Side-chain chemistry at an antibody interface with a DUF2703 protein

A surface that mixes acidic, basic and nonpolar groups poses an awkward problem, because a side chain suited to one target residue may be unwelcome beside the next. Such a site was presented here to an antibody Fv by a DUF2703 domain-containing protein from a candidate division KSB1 bacterium. All structures and effects on binding were computed rather than measured.

The target sequence was: MHIEFLYFRGCPNHEAARKLLFEVLRENRIKTTLHNIRIDSRDEAVAKRFLGSPTIRINGRDIDPSAEHRADFGMQCRVYLAGGKYTGMPSKEMIRSALQKALADSAAPTANAPNMERFTSPICC

The starting antibody was: VH: QVQLQQSGAELAKPGASVNLSCKASGYNFTFDLMHWVKQRPGQGLEWIGYIFALFDYISYNQQFKDKATLTADKSSSTAYMQLSRLTYEDSSVYYCARTNMGSRSDGGGMDVWGTGTTVTVSS VL: DVLMTQIPLSLPVSLGDQASISCRSSQNSEEFPVDNFLEWYLQKPGQSPKLLIYKVSNRASGVPDRFSGSGSGTDFTLKISRVEAEDLGVYYCFQDYDSNLTFGSGTKLEIK

A model of the two together, with the target as the first chain:
């Protein structure tokens, strides 16, 4: 399992979001490498398809399913919809749901899995 | 031209406070980090902290958390550092330095520095 | 907190020599990924510090290609392929990760 945490420094929410991610990982007894990726410029944000701080990806997939078709990359705060409210952090439940989906996908039998069926289209510009 | 203009030398007594300023020009002040760095005579560099003016976010070196107070005035593009309860160990040159985040492809590092402000604490 | 140790503290050279300066961090882990956020600065006598290298190996604008940075994990090196007089001064490594950013102790590059 590969978990990426993308942020820029000076964003007020990234430390709290990282703590929240660690809490969910601990609850599920998951021991994995957390890859912290600090975004330091606008060009880096575009190159890494960064929708805003913080961004969390599990096995390359954003924890917010609505992100798949977004292309508004930039040095900006991320906005999440949680419980009918807009926040600058994902909810524990969003993280849990993404984690359970990743665990279910890795446990599935793979008789033929030569390609990555989880990416339905290439993301471009 | 990107420049950082620091305030002039300060002479203060132990127990006093001083306010240092760093005026930025030639770039968008609010989208970059402003660091403060201490250097005692004949000694190395110590990082004090930075401020990100866009969100008023401040990160301090833990050793300076009770010594230094960082602020910024976005309308004048000026960063400030107050040093409180001065002691002789606060006698140093203090630099401001900018990390470019907002306008460059490869942001990172303190790429523009002020010339420093000398603070002398003497009885 | 991460400690940054530089070796040597003083490096006497002749002009034209190759010079190598080491910087070691006390930690590198998933919580403290120093190996992507290391910088090098030169402070010439009587001047402010100047950025040479950021993110381990990227030369800052205007820095000659005789300067190169390398390293991973906890061990980092700045190399100068042919030392020139304008290269003399004190070199600092700097860990530029999220909190308690830290300079190394400094290495003085000076004429033998």
């Amino acid at each position: 399992m590969h978990i990426e945490f993308l942020y820029f420094r000076g964003c007020p929410n990234h430390e709290a979001a990282r703590k929240l991610l660690f809490e969910v990982l601990r609850e599920n007894r998951i021991k994995t490498t957390l890859h912290n990726i600090r975004i330091d410029s606008r060009d880096e944000a575009v190159a890494k398809r960064f929708l805003g701080s913080p961004t969390i990806r599990i096995n390359g997939r954003d924890i917010d399913p609505s992100a798949e078709h977004r292309a508004d990359f930039g040095m900006q705060c991320r906005v999440y919809l949680a419980g009918g409210k807009y926040t600058g952090m994902p909810s524990k439940e969003m993280i849990r749901s993404a984690l359970q989906k990743a665990l279910a996908d890795s446990a599935a039998p793979t008789a033929n899995a030569p390609n990555m069926e989880r990416f339905t289209s290439p993301i471009c510009c | 031209q990107v420049q950082l203009q620091q305030s002039g030398a300060e002479l203060a007594k132990p127990g006093a406070s001083v306010n240092l300023s760093c005026k930025a020009s030639g770039y968008n002040f609010t989208f970059d980090l402003m660091h403060w760095v201490k250097q005692r005579p004949g000694q190395g560099l110590e990082w004090i902290g930075y401020i990100f003016a866009l969100f008023d976010y401040i990160s301090y070196n833990q050793q300076f958390k009770d010594k230094a107070t960082l602020t910024a005035d976005k309308s004048s593009s000026t960063a400030y550092m107050q040093l409180s309860r001065l002691t002789y160990e606060d006698s140093s040159v203090y630099y401001c330095a900018r990390t470019n985040m907002g306008s460059r492809s490869d942001g990172g590092g303190m790429d523009v520095w002020g010339t420093g402000t000398t603070v002398t604490v003497s009885s | 907190d991460v400690l940054m140790t530089q070796i040597p503290l003083s490096l006497p050279v002749s002009l034209g020599d190759q010079a190598s300066i080491s910087c070691r961090s006390s930690q590198n882990s998933e919580e403290f990924p120093v190996d992507n956020f290391l910088e090098w600065y030169l402070q010439k006598p009587g001047q402010s510090p100047k950025l040479l290298i950021y993110k381990v190996s990227n030369r800052a604008s205007g820095v000659p290609d005789r300067f190169s940075g390398s390293g991973s994990g906890t061990d980092f090196t700045l190399k100068i392929s042919r030392v020139e007089a304008e290269d003399l001064g004190v070199y600092y490594c700097f860990q530029d990760y999220d909190s308690n950013l830290t300079f190394g102790s400094g290495t003085k590059l000076e004429i033998k």

Numbering ran sequentially along each chain. Antibody residues are marked heavy or light, and unmarked residues belong to the target. Each mutant was made from the best design so far, termed the working design.

The first mutant, light F37R, replaced a ring that lay against target Arg38. Versus the working design, it was predicted to bind worse. The arginine formed a salt bridge with Asp40 and a hydrogen bond to the Arg38 backbone, but approached the positive charge of Arg38, while light Lys55 lost its salt bridge to Glu44. Repulsion may have outweighed the gains.

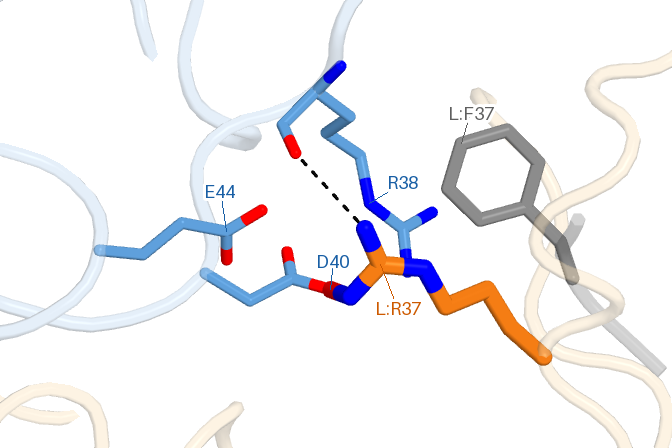
Light F37R is shown with the old side chain gray, the new one orange, and target Arg38, Asp40 and Glu44 blue. These views use one predicted model apiece and draw its polar contacts as dashes; the discussion ignores those that don't recur across predictions.

In heavy M101N + heavy G107N + light E31W + light F37Q, the methionine had contacted Phe8 and Arg9 and the phenylalanine Arg38, while the glycine had grazed Asp40 and Ser41 and the glutamate Phe22. This mutant roughly kept its predicted affinity and was not adopted. Heavy Asn101 hydrogen-bonded to the Arg9 backbone and light Trp31 met Phe22, but light Asp98 left Tyr7, so gains and losses may have cancelled.

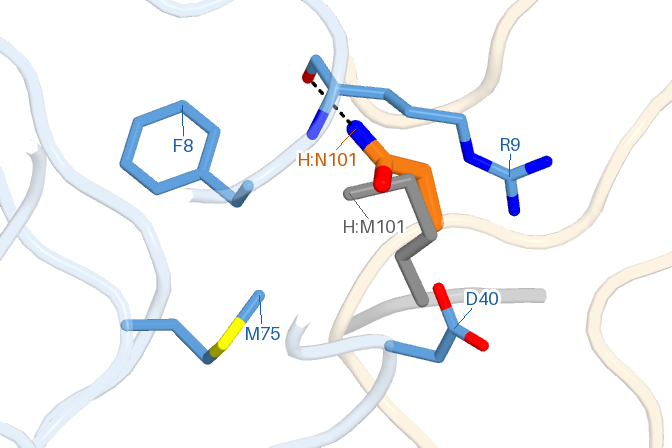
Heavy M101N is shown with target Phe8, Arg9, Asp40 and Met75.

Heavy M101L + light F37Y again replaced the methionine beside Phe8 and Arg9 and the ring beside Arg38. Predicted binding improved, and this became the working design. The tyrosine stayed against Arg38, the leucine made only marginal contact, and the heavy Ser103 backbone hydrogen-bonded to that of Arg42. These contacts did not clearly explain the gain, and neither replacement could be credited alone.

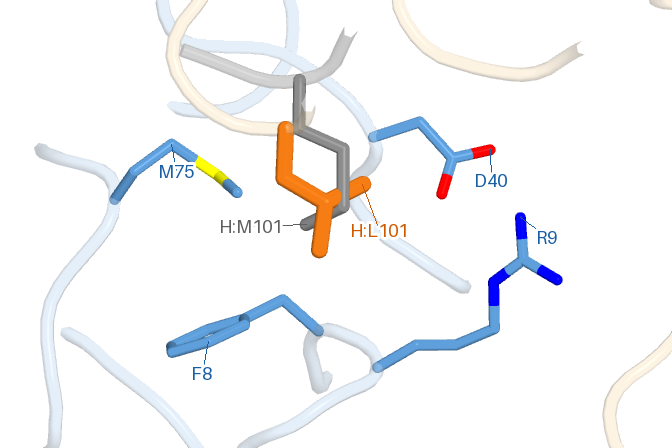
Heavy M101L is shown with target Phe8, Arg9, Asp40 and Met75.

Heavy F52Y + heavy S105Q + light Y37E + light D96W altered a ring on Phe8 and Gly10, a serine skirting Ser41 and Asp43, the tyrosine on Arg38, and an aspartate paired with Arg9 and Arg38. Against the working design, modelled binding was far worse. No reliable binding geometry emerged, although replacing a carboxylate between arginines with a bulky indole was a plausible cause.

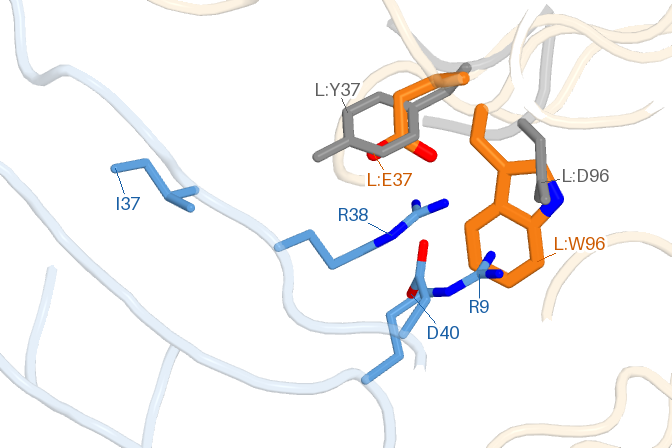
Light Y37E + light D96W is laid onto the earlier design's pose beside target Arg9, Ile37, Arg38 and Asp40.

Heavy Y50F removed the hydroxyl from a ring resting on Arg9. The mutant retained about the same computed affinity and was set aside. The phenylalanine only brushed Arg9 and heavy Tyr57 lost its hydrogen bond to Glu15, but new packing by other residues against Cys11 and Phe8 may have compensated.

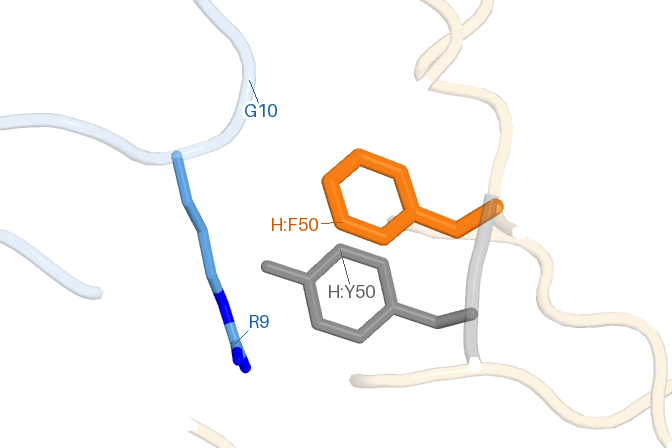
Heavy Y50F is shown with target Arg9 and Gly10.

Heavy Y57L replaced a tyrosine that covered Gly10 and Pro12 and hydrogen-bonded to Glu15. Here predicted binding deteriorated. The antibody shifted, and the leucine kept only Pro12. Since the Glu15 bond had just been lost without net cost, the broad ring probably mattered more than its hydroxyl.

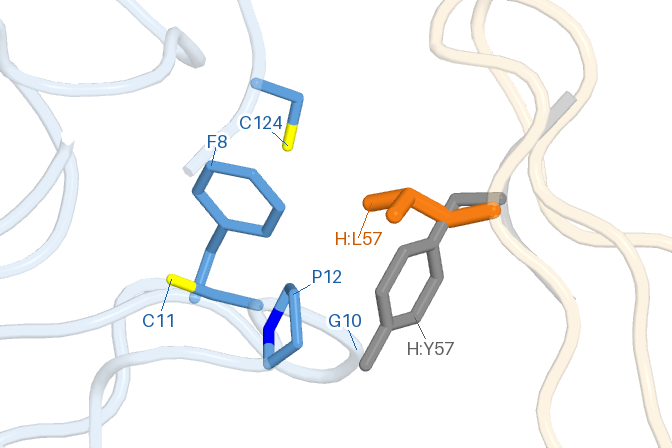
Heavy Y57L is shown near target Phe8, Gly10, Cys11 and Pro12, with the old binder laid onto the new pose.

Heavy Y50Q + heavy Y57R + heavy N100Y + light Y97Q changed the rings over Arg9, Gly10 and Pro12, an asparagine bordering Asp40, and a tyrosine loosely adjoining Tyr7, Asn36 and Arg38. Relative to the working design, it was expected to bind far worse. Heavy Gln50 made no lasting contact, heavy Arg57 held only Pro12, and light Asp98 lost its salt bridge to Arg38. Reduced aromatic cover of the target loop probably contributed.

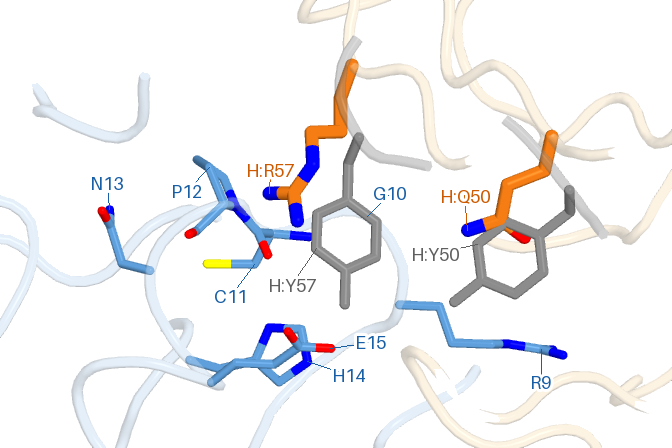
Heavy Y57R + heavy Y50Q is shown with target Arg9 through Glu15.

Heavy L33P replaced a leucine that leaned on Arg9. The mutant lost much of its predicted affinity and could not be placed on the target with confidence. Proline lacks an amide hydrogen and restricts the backbone, so it may have distorted CDR-H1 as well as removing a contact.

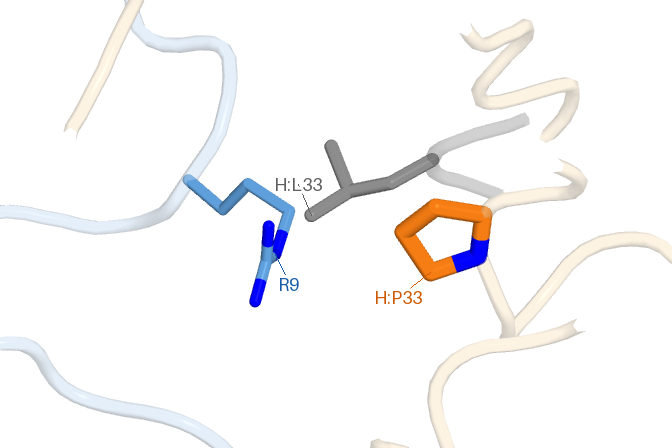
Heavy L33P is shown with target Arg9.

Heavy S103E altered a serine whose backbone bonded to that of Arg42. Computed binding held about steady, and the serine was kept. The glutamate scarcely reached Arg42. The backbone bond disappeared, but so did a close approach of heavy Arg104 to Arg42, possibly an even exchange.

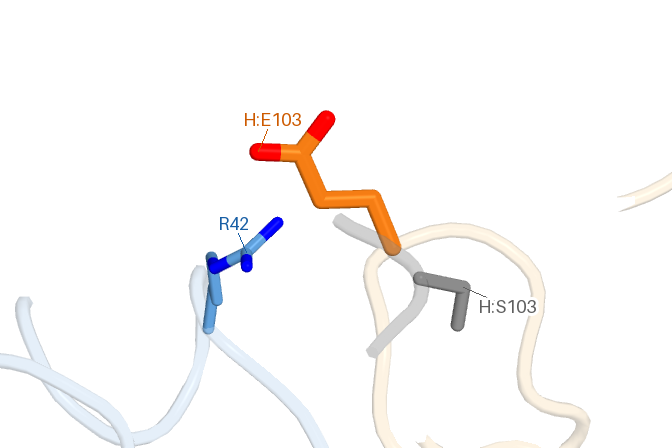
Heavy S103E is shown with target Arg42.

Light P33I replaced a CDR-L1 proline that had no persistent target contact. Compared with the working design, it was predicted to bind far better, and it was carried forward. The pose shifted, the isoleucine settled against Phe22 and Leu34, and heavy Tyr50 gained a hydrogen bond to the Gly10 backbone. Covering the nonpolar patch probably helped. Removing proline may also have freed the loop, whose neighbouring residues hydrogen-bonded to the target backbone in this design.

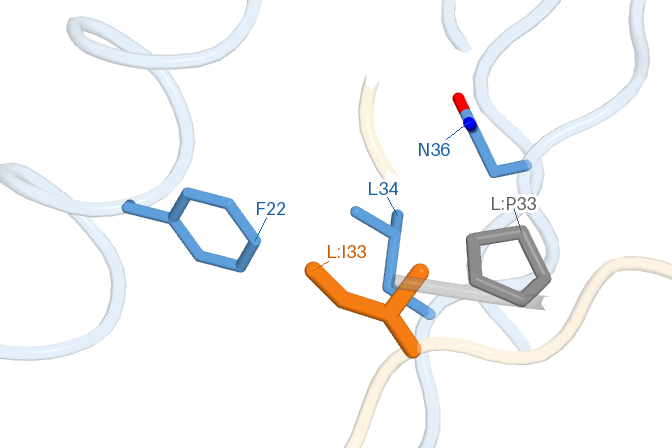
Light P33I is shown with target Phe22, Leu34 and Asn36, with the old binder laid onto the new pose.

Heavy G108N + light D96G + light D98G + light S99G replaced a glycine whose backbone bonded to Arg9, aspartates paired with Arg9, Arg38 and Arg18, and a serine touching Glu15 and Arg18. The mutant suffered a large loss of predicted affinity, and no dependable pose was found. Lost charge pairing, a slacker CDR-L3 and crowding at heavy position 108 were all possible causes.

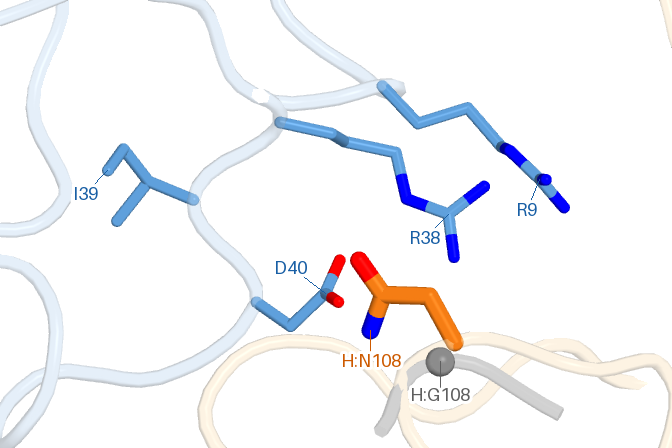
Heavy G108N is shown with target Arg9, Arg38, Ile39 and Asp40.

In heavy D56G + heavy R104S + light F32I + light V34Y, the old heavy residues had no stable contacts, whereas the light pair touched Phe22 and Thr33 and made backbone bonds with Leu34 and Asn36. Modelled binding remained much the same, and the working design stood. Light Glu31 and light Ile33 took over the backbone bonding to Leu34, suggesting that the loop could grip this segment in more than one way.

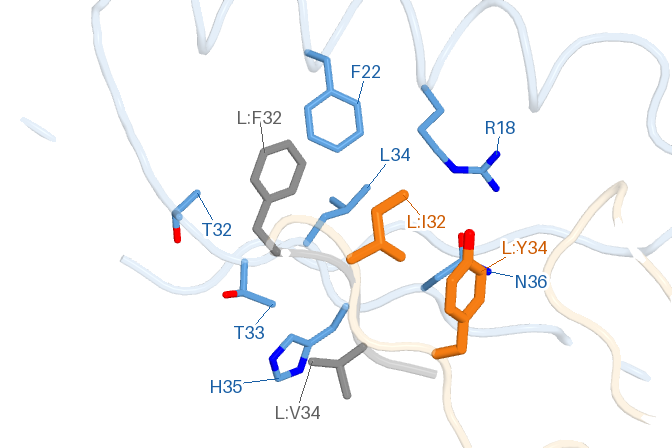
Light F32I + light V34Y is shown with target Phe22 and Thr32 through Asn36.

Heavy F55N + heavy S103G + heavy D106S + light V34Y replaced a ring on Phe8, Pro12 and Cys77, a serine grazing Ser41 to Asp43, an aspartate without a steady partner, and the valine on Thr33. Versus the working design, it was predicted to bind better, and all four replacements were retained. Heavy Asn55 hydrogen-bonded to the Gly10 backbone, while light Tyr34 preserved the backbone pairing and lay against His35. Either could have helped, but no replacement was isolated, and light V34Y had also appeared in the preceding, neutral mutant.

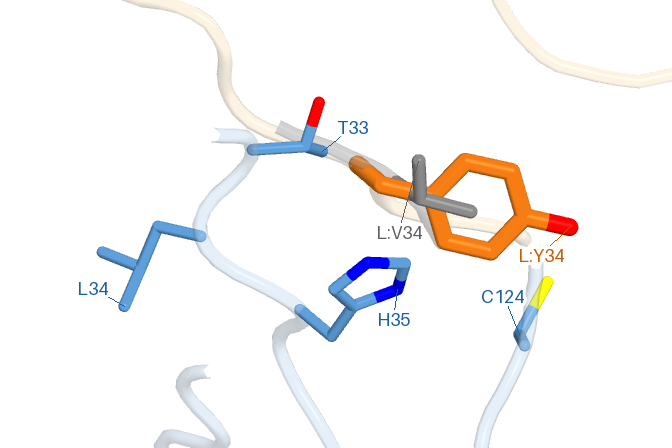
Light V34Y is shown with target Thr33, Leu34, His35 and Cys124.

Heavy Y50E + light E31M + light F32I + light S99E changed the tyrosine on Arg9, a glutamate on Phe22, a phenylalanine backbone-bonded to Leu34, and a serine contacting His14, Glu15 and Arg18. The mutant's computed affinity fell sharply. Although the new glutamates formed salt bridges with Arg9 and Arg18, light Glu99 lay near the like charge of Glu15, and hydrogen bonds to Arg9, Leu34 and Asn36 were lost. The ion pairs perhaps could not repay those losses and the cost of desolvating the carboxylates.

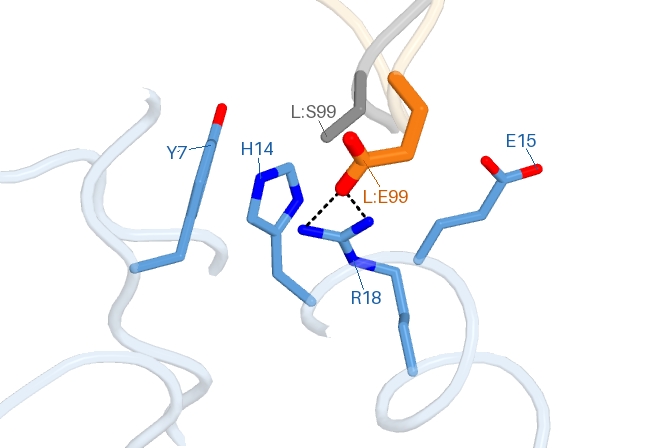
Light S99E is shown with target Tyr7, His14, Glu15 and Arg18.

Heavy N55H + heavy Y57I + heavy S59H + heavy G108R replaced the asparagine bonded to Gly10, the ring spanning Arg9 to Pro12, an unengaged serine, and the glycine bonded to Arg9. Predicted binding deteriorated greatly. Of the new residues, only the isoleucine held a contact, with Gly10, and other residues withdrew from Phe8, suggesting a loosened hold on the whole loop.

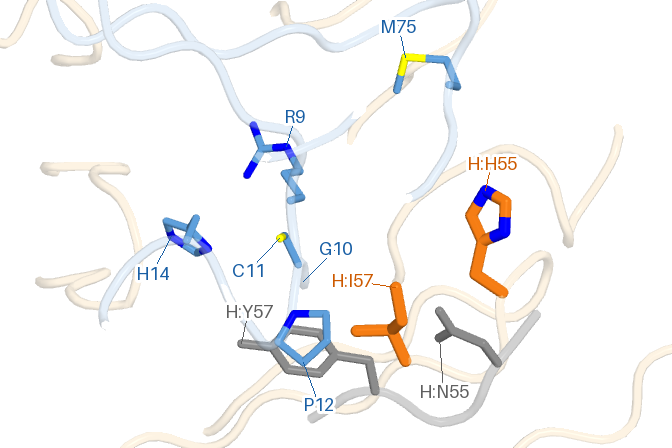
Heavy Y57I + heavy N55H is shown with target Arg9 through Pro12, His14 and Met75.

Heavy G107N added a side chain where glycine had lightly touched Arg38 and Asp40. It was predicted to bind about as well as the working design and was not retained. The asparagine merely skimmed Asp40, consistent with a peripheral position.

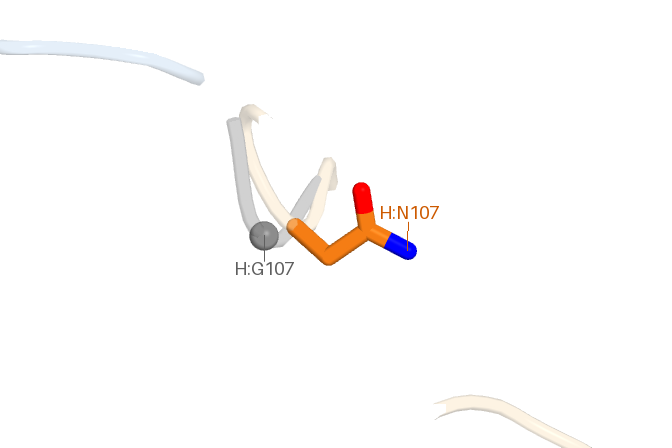
Heavy G107N is shown with no target residue near enough to be drawn.

The best design overall combined heavy F55N + M101L + S103G + D106S with light P33I + V34Y + F37Y. It had a confidently modelled interface and was predicted to bind far better than the starting antibody.

Its sequence was: VH: QVQLQQSGAELAKPGASVNLSCKASGYNFTFDLMHWVKQRPGQGLEWIGYIFALNDYISYNQQFKDKATLTADKSSSTAYMQLSRLTYEDSSVYYCARTNLGGRSSGGGMDVWGTGTTVTVSS VL: DVLMTQIPLSLPVSLGDQASISCRSSQNSEEFIYDNYLEWYLQKPGQSPKLLIYKVSNRASGVPDRFSGSGSGTDFTLKISRVEAEDLGVYYCFQDYDSNLTFGSGTKLEIK

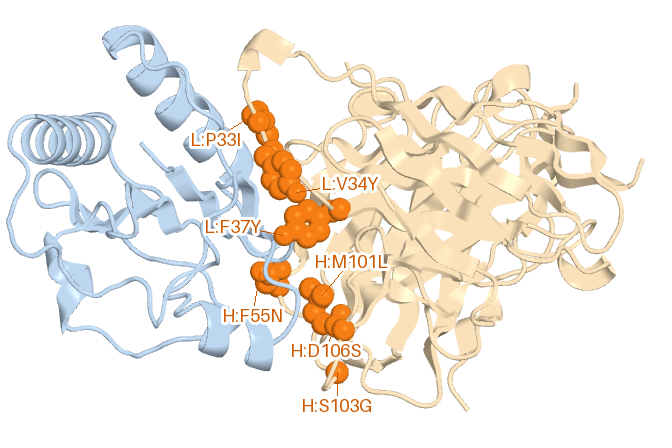
The final complex is shown with the target pale blue, the antibody pale orange, and side chains that differ from the start as orange spheres.

Over the target loop from Phe8 to Pro12, the predictions favored nonpolar and aromatic cover from heavy Leu33, Tyr50, Phe52, Tyr57 and Leu101, with hydrogen bonds from heavy Asn55 and the heavy Gly108 backbone. Along Leu34 to Arg38, they favored a CDR-L1 able to pair with the target backbone, with aromatic residues at light positions 34 and 37. Isoleucine in place of proline at light position 33 gave the clearest single gain, although it was not among the final design's main contacts. The charged residues were matched by light Asp96 at Arg38, light Asp98 at Arg18 and light Lys55 at Asp40 and Glu44, with neutral light Ser99 beside Glu15.

Heavy positions 103 and 107 tolerated change, and heavy position 50 could spare its hydroxyl. The predictions disfavored arginine at light position 37, proline at heavy position 33 and loss of the ring at heavy position 57. Less certainly, because the evidence came from combined replacements, they also argued against removing the CDR-L3 aspartates or the ring at heavy position 50, enlarging heavy Gly108, or placing an acid beside target Glu15.